Nanobody variants against an acetolactate synthase small subunit

The target is the small subunit of acetolactate synthase from Brevibacillus, or possibly one domain of it.

Target sequence: MNEQTIQMMVVNHPATFIRILGVYSRRGIRIDRMSINRADQQHLSNVRITVQCDSSMIDQLIKQLAKQIDVINVFKCSDRNIASKNNNQTKE

Starting nanobody (VHH) sequence: EVQLVESGGGLVQPGGSLTLSCAASGSTFGLNTMAWYRQAPGKKRELVAGITRRGSRFYADSVKGRFTISRDNAKNSVYLQMNSLRAEDTAVYYCAVALKYYDESWHWGQGTLVTVSS

Predicted complex (target, then binder):
Amino acid sequence: MNEQTIQMMVVNHPATFIRILGVYSRRGIRIDRMSINRADQQHLSNVRITVQCDSSMIDQLIKQLAKQIDVINVFKCSDRNIASKNNNQTKE
Amino acid sequence: EVQLVESGGGLVQPGGSLTLSCAASGSTFGLNTMAWYRQAPGKKRELVAGITRRGSRFYADSVKGRFTISRDNAKNSVYLQMNSLRAEDTAVYYCAVALKYYDESWHWGQGTLVTVSS
């Protein structure tokens, strides 16, 4: 198991965060850290959630999070080198 | 790449109505959320309305109740019905799209001008 951080942009409706946390809870995944920060827009939020899980579990989790009604995007952050990598490989 | 084609802007009197439309073409795989932003002179571009592929809608407080967003997923198109227009709605309106699995910036259209004036 490895530390993994998932980042999402979400619509900040009253039930949004409960739905997101439910995906983790139903899979028995303990959350190590969670942060919610408003995006530039008034009704959008960036959510980061850090968990301990293996790569097959993280892929399934991302697919389930992407199905939630208020999730705009969802992707895995790089473990330790977040600043140096992600944006170049997804440009295409 | 995604191309966005916007239409429907123009001049309208206060209290009037307009419908904006935007069609996305090109590489539309993974396209999830479509939205409208606007920018008045000297101001930041601000969210107006958006709709996810699954139909969740969100609106800026200043337009809620007056504007309605809808989409046609088969055509990758989004529509903004603007009613009860006010002078402060005057802006360039931009269509925007987001991809489901990517760290993102919105992809933007070129914009369409809406002027609300007597």

Numbering is sequential along each chain rather than by an antibody scheme. The site on the target spans a helix (I62, A66, K67), strands (V11, L44, I72 to F75) and loops (H13, Q41 to H43, Q68 to V71). Every structure and binding effect here is computed, not measured. Each design is compared with its parent, the best design so far.

1. K100→I alters a CDR3 lysine that rests on target A66 and shares a backbone hydrogen bond with V74. Here the mutation raises predicted binding. Isoleucine keeps both contacts, and binder F58 now reaches target I72. A compact hydrophobic side chain probably suits this nonpolar spot better. This design becomes the parent.

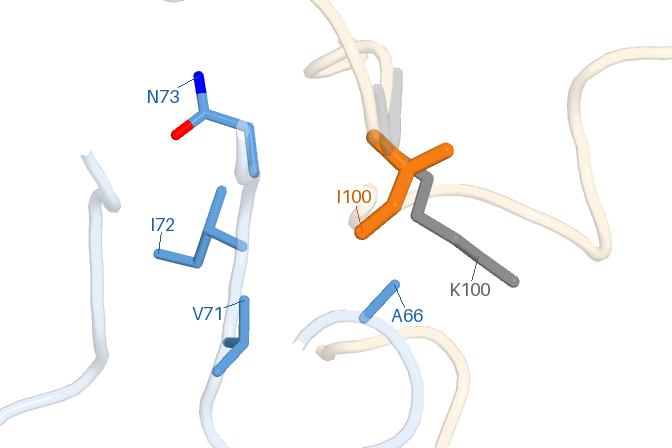
K100→I, with the old side chain gray, the new one orange, and target A66, V71, I72 and N73 blue. The close-ups each come from a single predicted structure, whose polar contacts are dashed; some don't hold up in repeat predictions, and the text doesn't count them.

2. R54→I replaces a CDR2 arginine that hydrogen-bonds to the backbone of target K67 and lies against I69. Predicted affinity decreases relative to the parent. Isoleucine still touches I69 but cannot form the hydrogen bond, a likely cause. The parent stays.

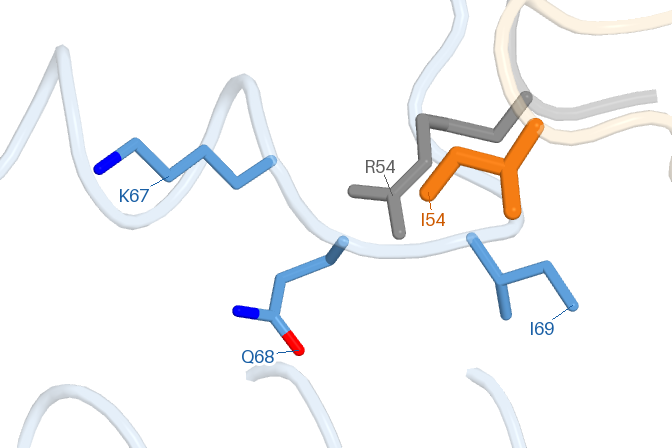
R54→I beside target K67, Q68 and I69.

3. S56→A removes the hydroxyl of a CDR2 serine that hydrogen-bonds to target H13 and D70 and touches I69. One would expect this variant to bind more weakly than the parent. Only the I69 contact survives, suggesting that the hydroxyl matters.

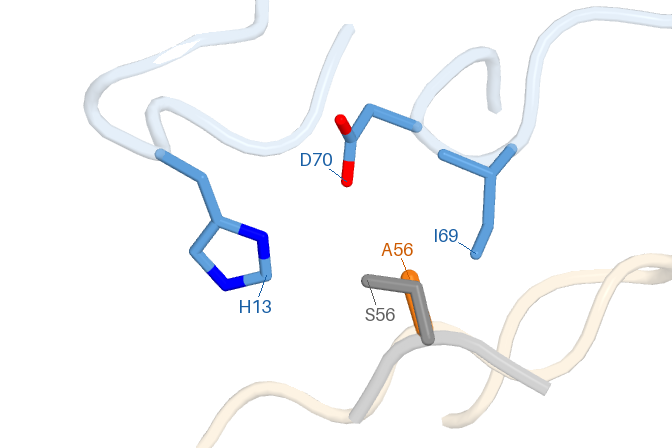
S56→A beside target H13, I69 and D70.

4. Y101→E exchanges a CDR3 ring lying on target I62, A66 and V74 for a carboxylate. Here the mutation sharply lowers predicted binding. No reliable pose emerges, plausibly because a charge fits this hydrophobic patch poorly.

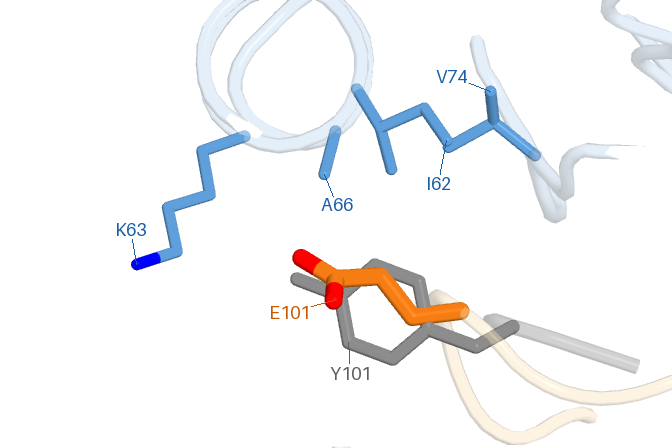
Y101→E with target I62, K63, A66 and V74.

5. D103→Y changes the CDR3 aspartate that sits against target F75. Computed affinity falls below the parent's. Tyrosine still meets F75, but the nanobody shifts: its S105 and W106 gain contacts while its T52 and R54 lose hydrogen bonds to the target backbone. The larger ring may be accommodated at the expense of CDR2.

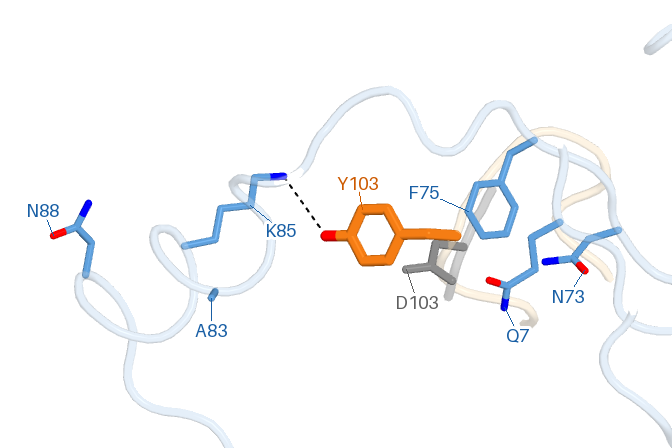
D103→Y among target residues including N73 and F75.

6. H107→L changes a CDR3 residue with no consistent target contact. The variant is expected to bind more tightly than the parent. Leucine makes no lasting contact either, although binder R54 and I100 now pack against target K67 and V74, respectively. The effect may be indirect, through loop conformation. This design becomes the parent.

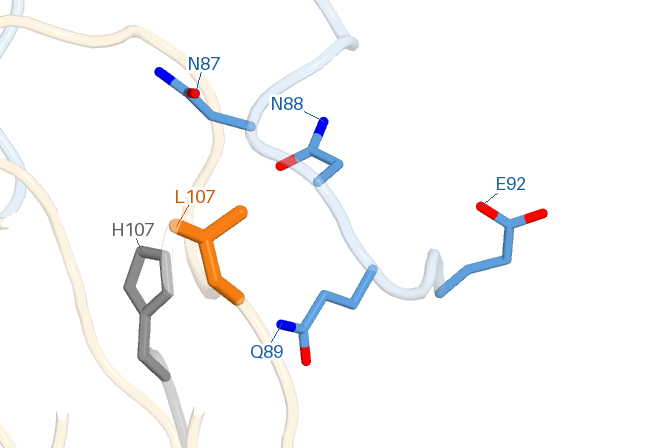
H107→L with target N87, N88, Q89 and E92.

7. S56→I puts a branched hydrophobic group in place of the serine bonded to target H13 and D70. Here modelled binding drops steeply. The nanobody cannot be placed with confidence, and added bulk probably compounds the loss of the hydroxyl.

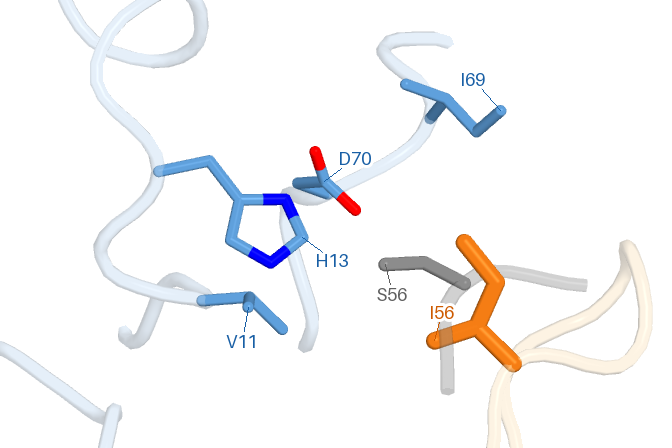
S56→I with target V11, H13, I69 and D70.

8. I100→Y enlarges the residue nestled against target A66 and V74. Predicted affinity decreases greatly from that of the parent. There is no dependable pose to inspect, but the ring may be too wide for a space that admits isoleucine or lysine.

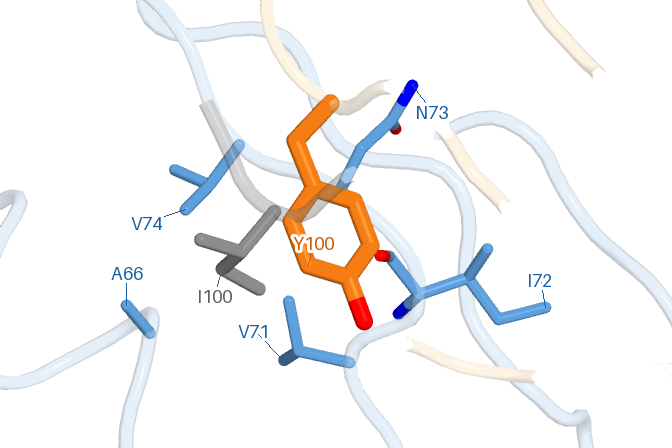
I100→Y laid onto the parent's pose, with target A66 and V71 to V74.

9. S56→Y swaps the serine bridging target H13 and D70 for a much larger hydroxyl-bearing residue. One would expect far weaker binding than the parent's. Tyrosine leans on target V11 and H13 without either hydrogen bond, and binder R57 loses its backbone bond to H13. The hydroxyl apparently needs to sit on a short side chain.

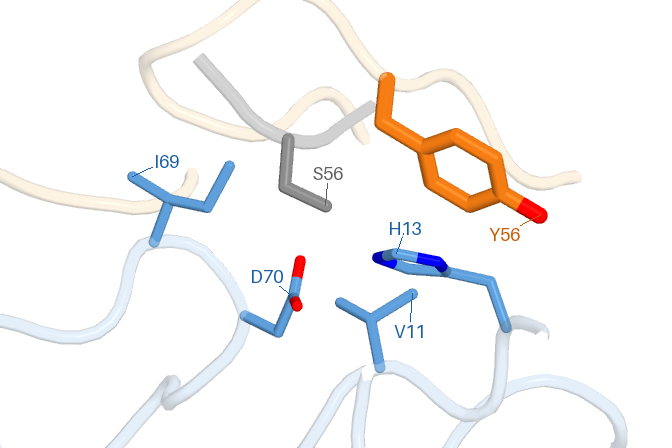
S56→Y with target V11, H13, I69 and D70.

10. T33→Q lengthens a CDR1 residue that touches target I72. Here the mutation greatly lowers predicted binding. No trustworthy pose results, perhaps because glutamine is too long for this close approach.

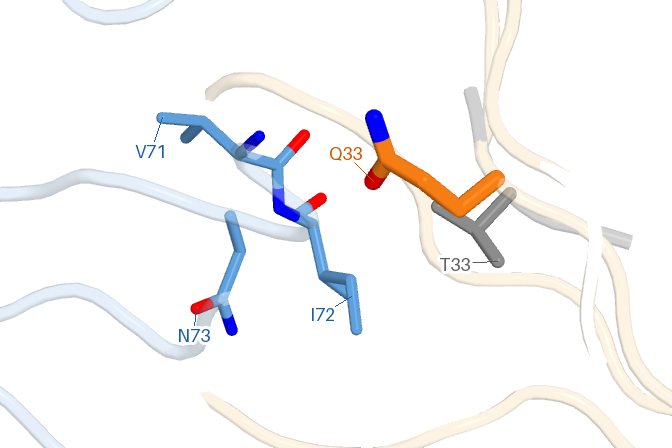
T33→Q laid onto the parent's pose, with target V71, I72 and N73.

11. T33→L replaces the same threonine on target I72 with a larger, nonpolar residue. With the parent as reference, computed affinity decreases. Leucine keeps that contact, but the nanobody moves, gaining some interactions and losing others, including the bond from its N32 to the backbone of target V71. Both substitutions suggest limited room.

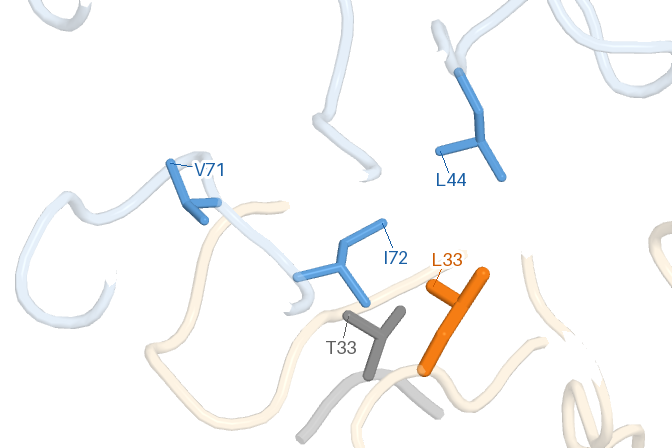
T33→L with target L44, V71 and I72.

12. I100→K returns lysine to the position that contacts target A66 and V74, now with binder L107 present. The variant is expected to bind much more weakly than the parent. The backbone bond and A66 contact persist, but packing against V74 goes, as does framework packing on target Q41 and Q42. This again points to a preference for isoleucine's compact, nonpolar shape.

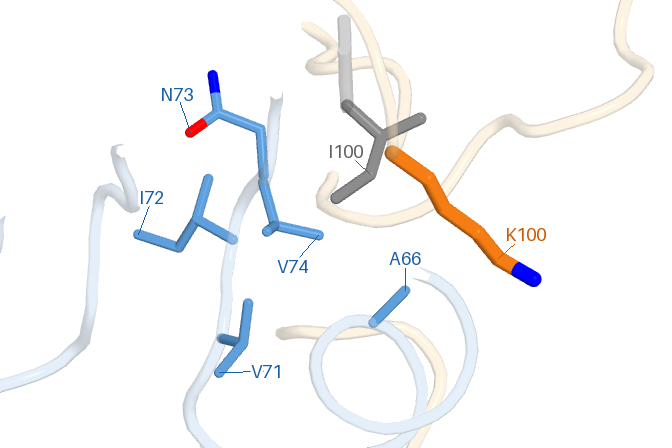
I100→K with target A66 and V71 to V74.

13. Y101→H substitutes a smaller, more polar ring for the one covering target I62, A66 and V74. Here predicted binding falls sharply. The pose changes, and histidine touches target D59 instead. As with glutamate, the likely problem is too little hydrophobic surface for the patch.

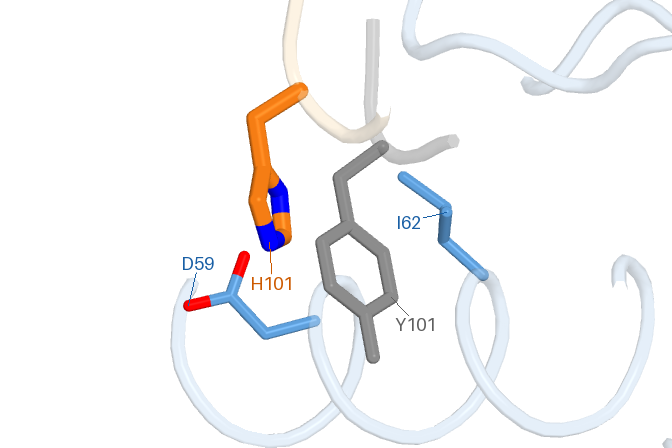
Y101→H with target D59 and I62, the parent laid onto the new pose.

14. F58→V shrinks the CDR2 residue spanning target V11, L44 and I72. Modelled affinity drops far below the parent's. The pose is left uncertain; valine, though hydrophobic, is probably too short to cover these strand residues.

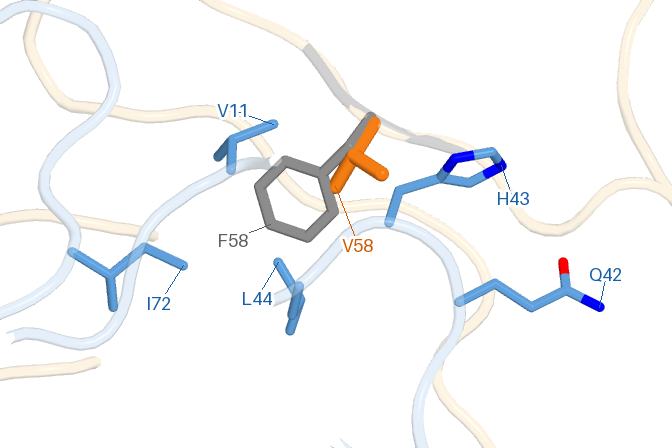
F58→V laid onto the parent's pose, with target residues including V11, L44 and I72.

15. L99→N changes a CDR3 leucine that only grazes target I72 and N73. One would expect this variant to bind far more weakly than the parent. Asparagine is just as peripheral, yet the nanobody repositions, and its S56 and R57 lose their bonds to target H13. Local contacts do not explain this; leucine may support the shape of CDR3.

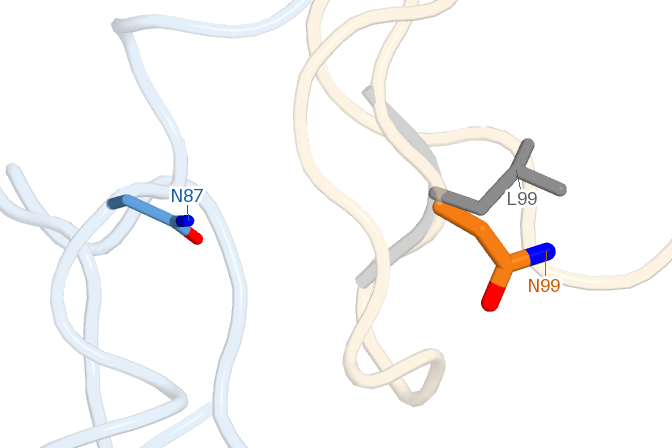
L99→N with target N87.

16. D103→G removes the side chain resting on target F75. Here the mutation strongly lowers computed binding. Glycine gives up F75 and gains a backbone bond to target N73, while binder Y102 loses its own bond to that residue. Lost packing and a looser loop could both contribute.

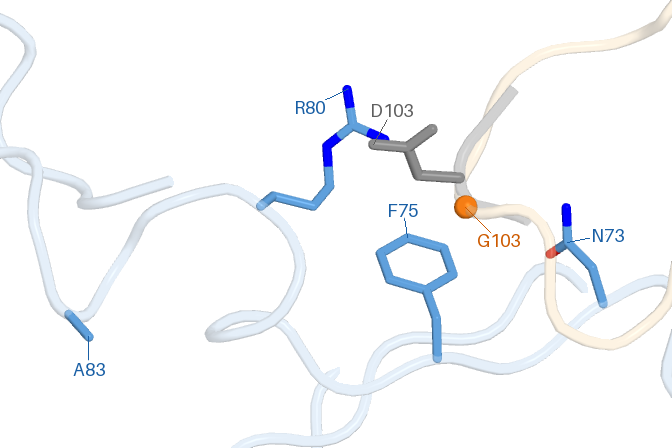
D103→G with target N73, F75, R80 and A83.

17. Y102→S trims a CDR3 residue that bonds to target N73 through its backbone. Predicted affinity increases over the parent's. Serine retains the bond, and binder D61 loses some contact with target Q42, so the contacts do not account for the gain. The ring seems dispensable. This design becomes the parent.

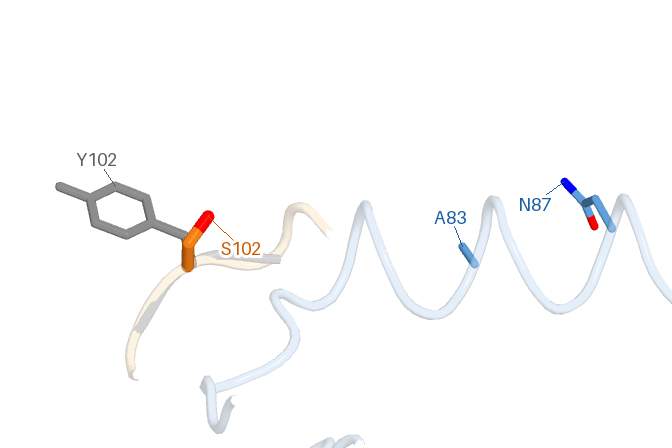
Y102→S with target A83 and N87.

18. R54→G strips away the side chain that lies along target K67 and I69 and bonds to the K67 backbone. The variant is expected to bind more weakly than the parent. Glycine holds no stable contact. Like isoleucine at this position, it forfeits the hydrogen bond, which may explain both results.

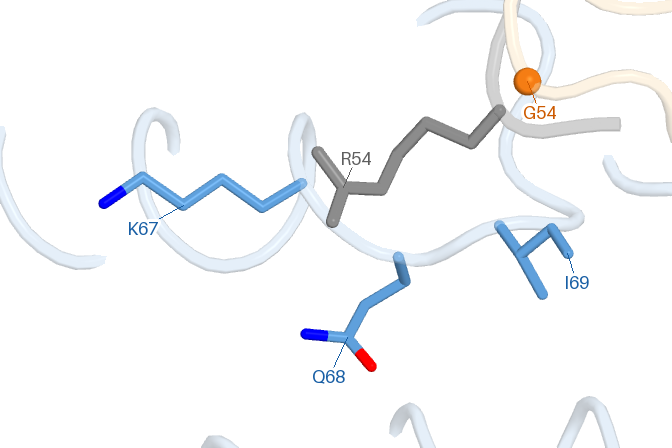
R54→G beside target K67, Q68 and I69.

The best overall is design 17, carrying K100→I/Y102→S/H107→L. It is predicted to bind far better than the starting nanobody, and its interface is modelled with confidence.

Final sequence: EVQLVESGGGLVQPGGSLTLSCAASGSTFGLNTMAWYRQAPGKKRELVAGITRRGSRFYADSVKGRFTISRDNAKNSVYLQMNSLRAEDTAVYYCAVALIYSDESWLWGQGTLVTVSS

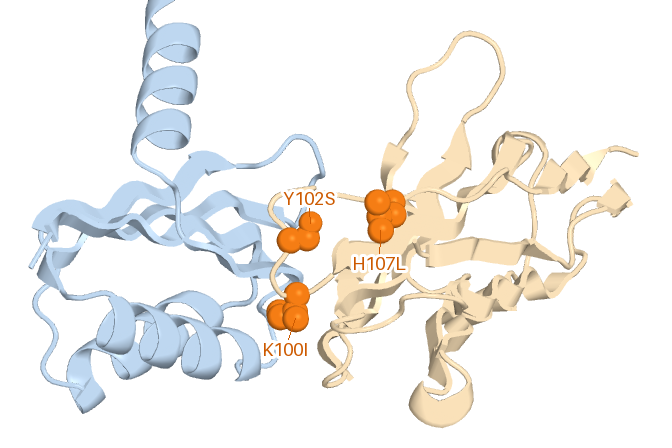
The final complex, with the target pale blue, the nanobody pale orange and the side chains that differ from the start as orange spheres.

Against this target, the predictions favor a binder that covers two hydrophobic patches and hydrogen-bonds to the neighboring loops. In CDR3, that means a compact aliphatic I100 and a large aromatic Y101 on the patch formed by target I62, A66 and V74, with binder D103 against target F75. In CDR2, it means an aromatic F58 over target V11 and L44, a small hydroxyl-bearing S56 for target H13 and D70, and a long donor, R54, reaching the backbone of target K67. In CDR1, a small T33 suits target I72.

The predictions also favor leucine at binder positions 99 and 107 and serine at 102, for reasons that direct contacts leave unclear. They argue against extra bulk at 33 and 56, lysine or tyrosine at 100, smaller or more polar replacements for the rings at 58 and 101, glycine or tyrosine at 103, and giving up the side-chain hydrogen bonds at 54 and 56.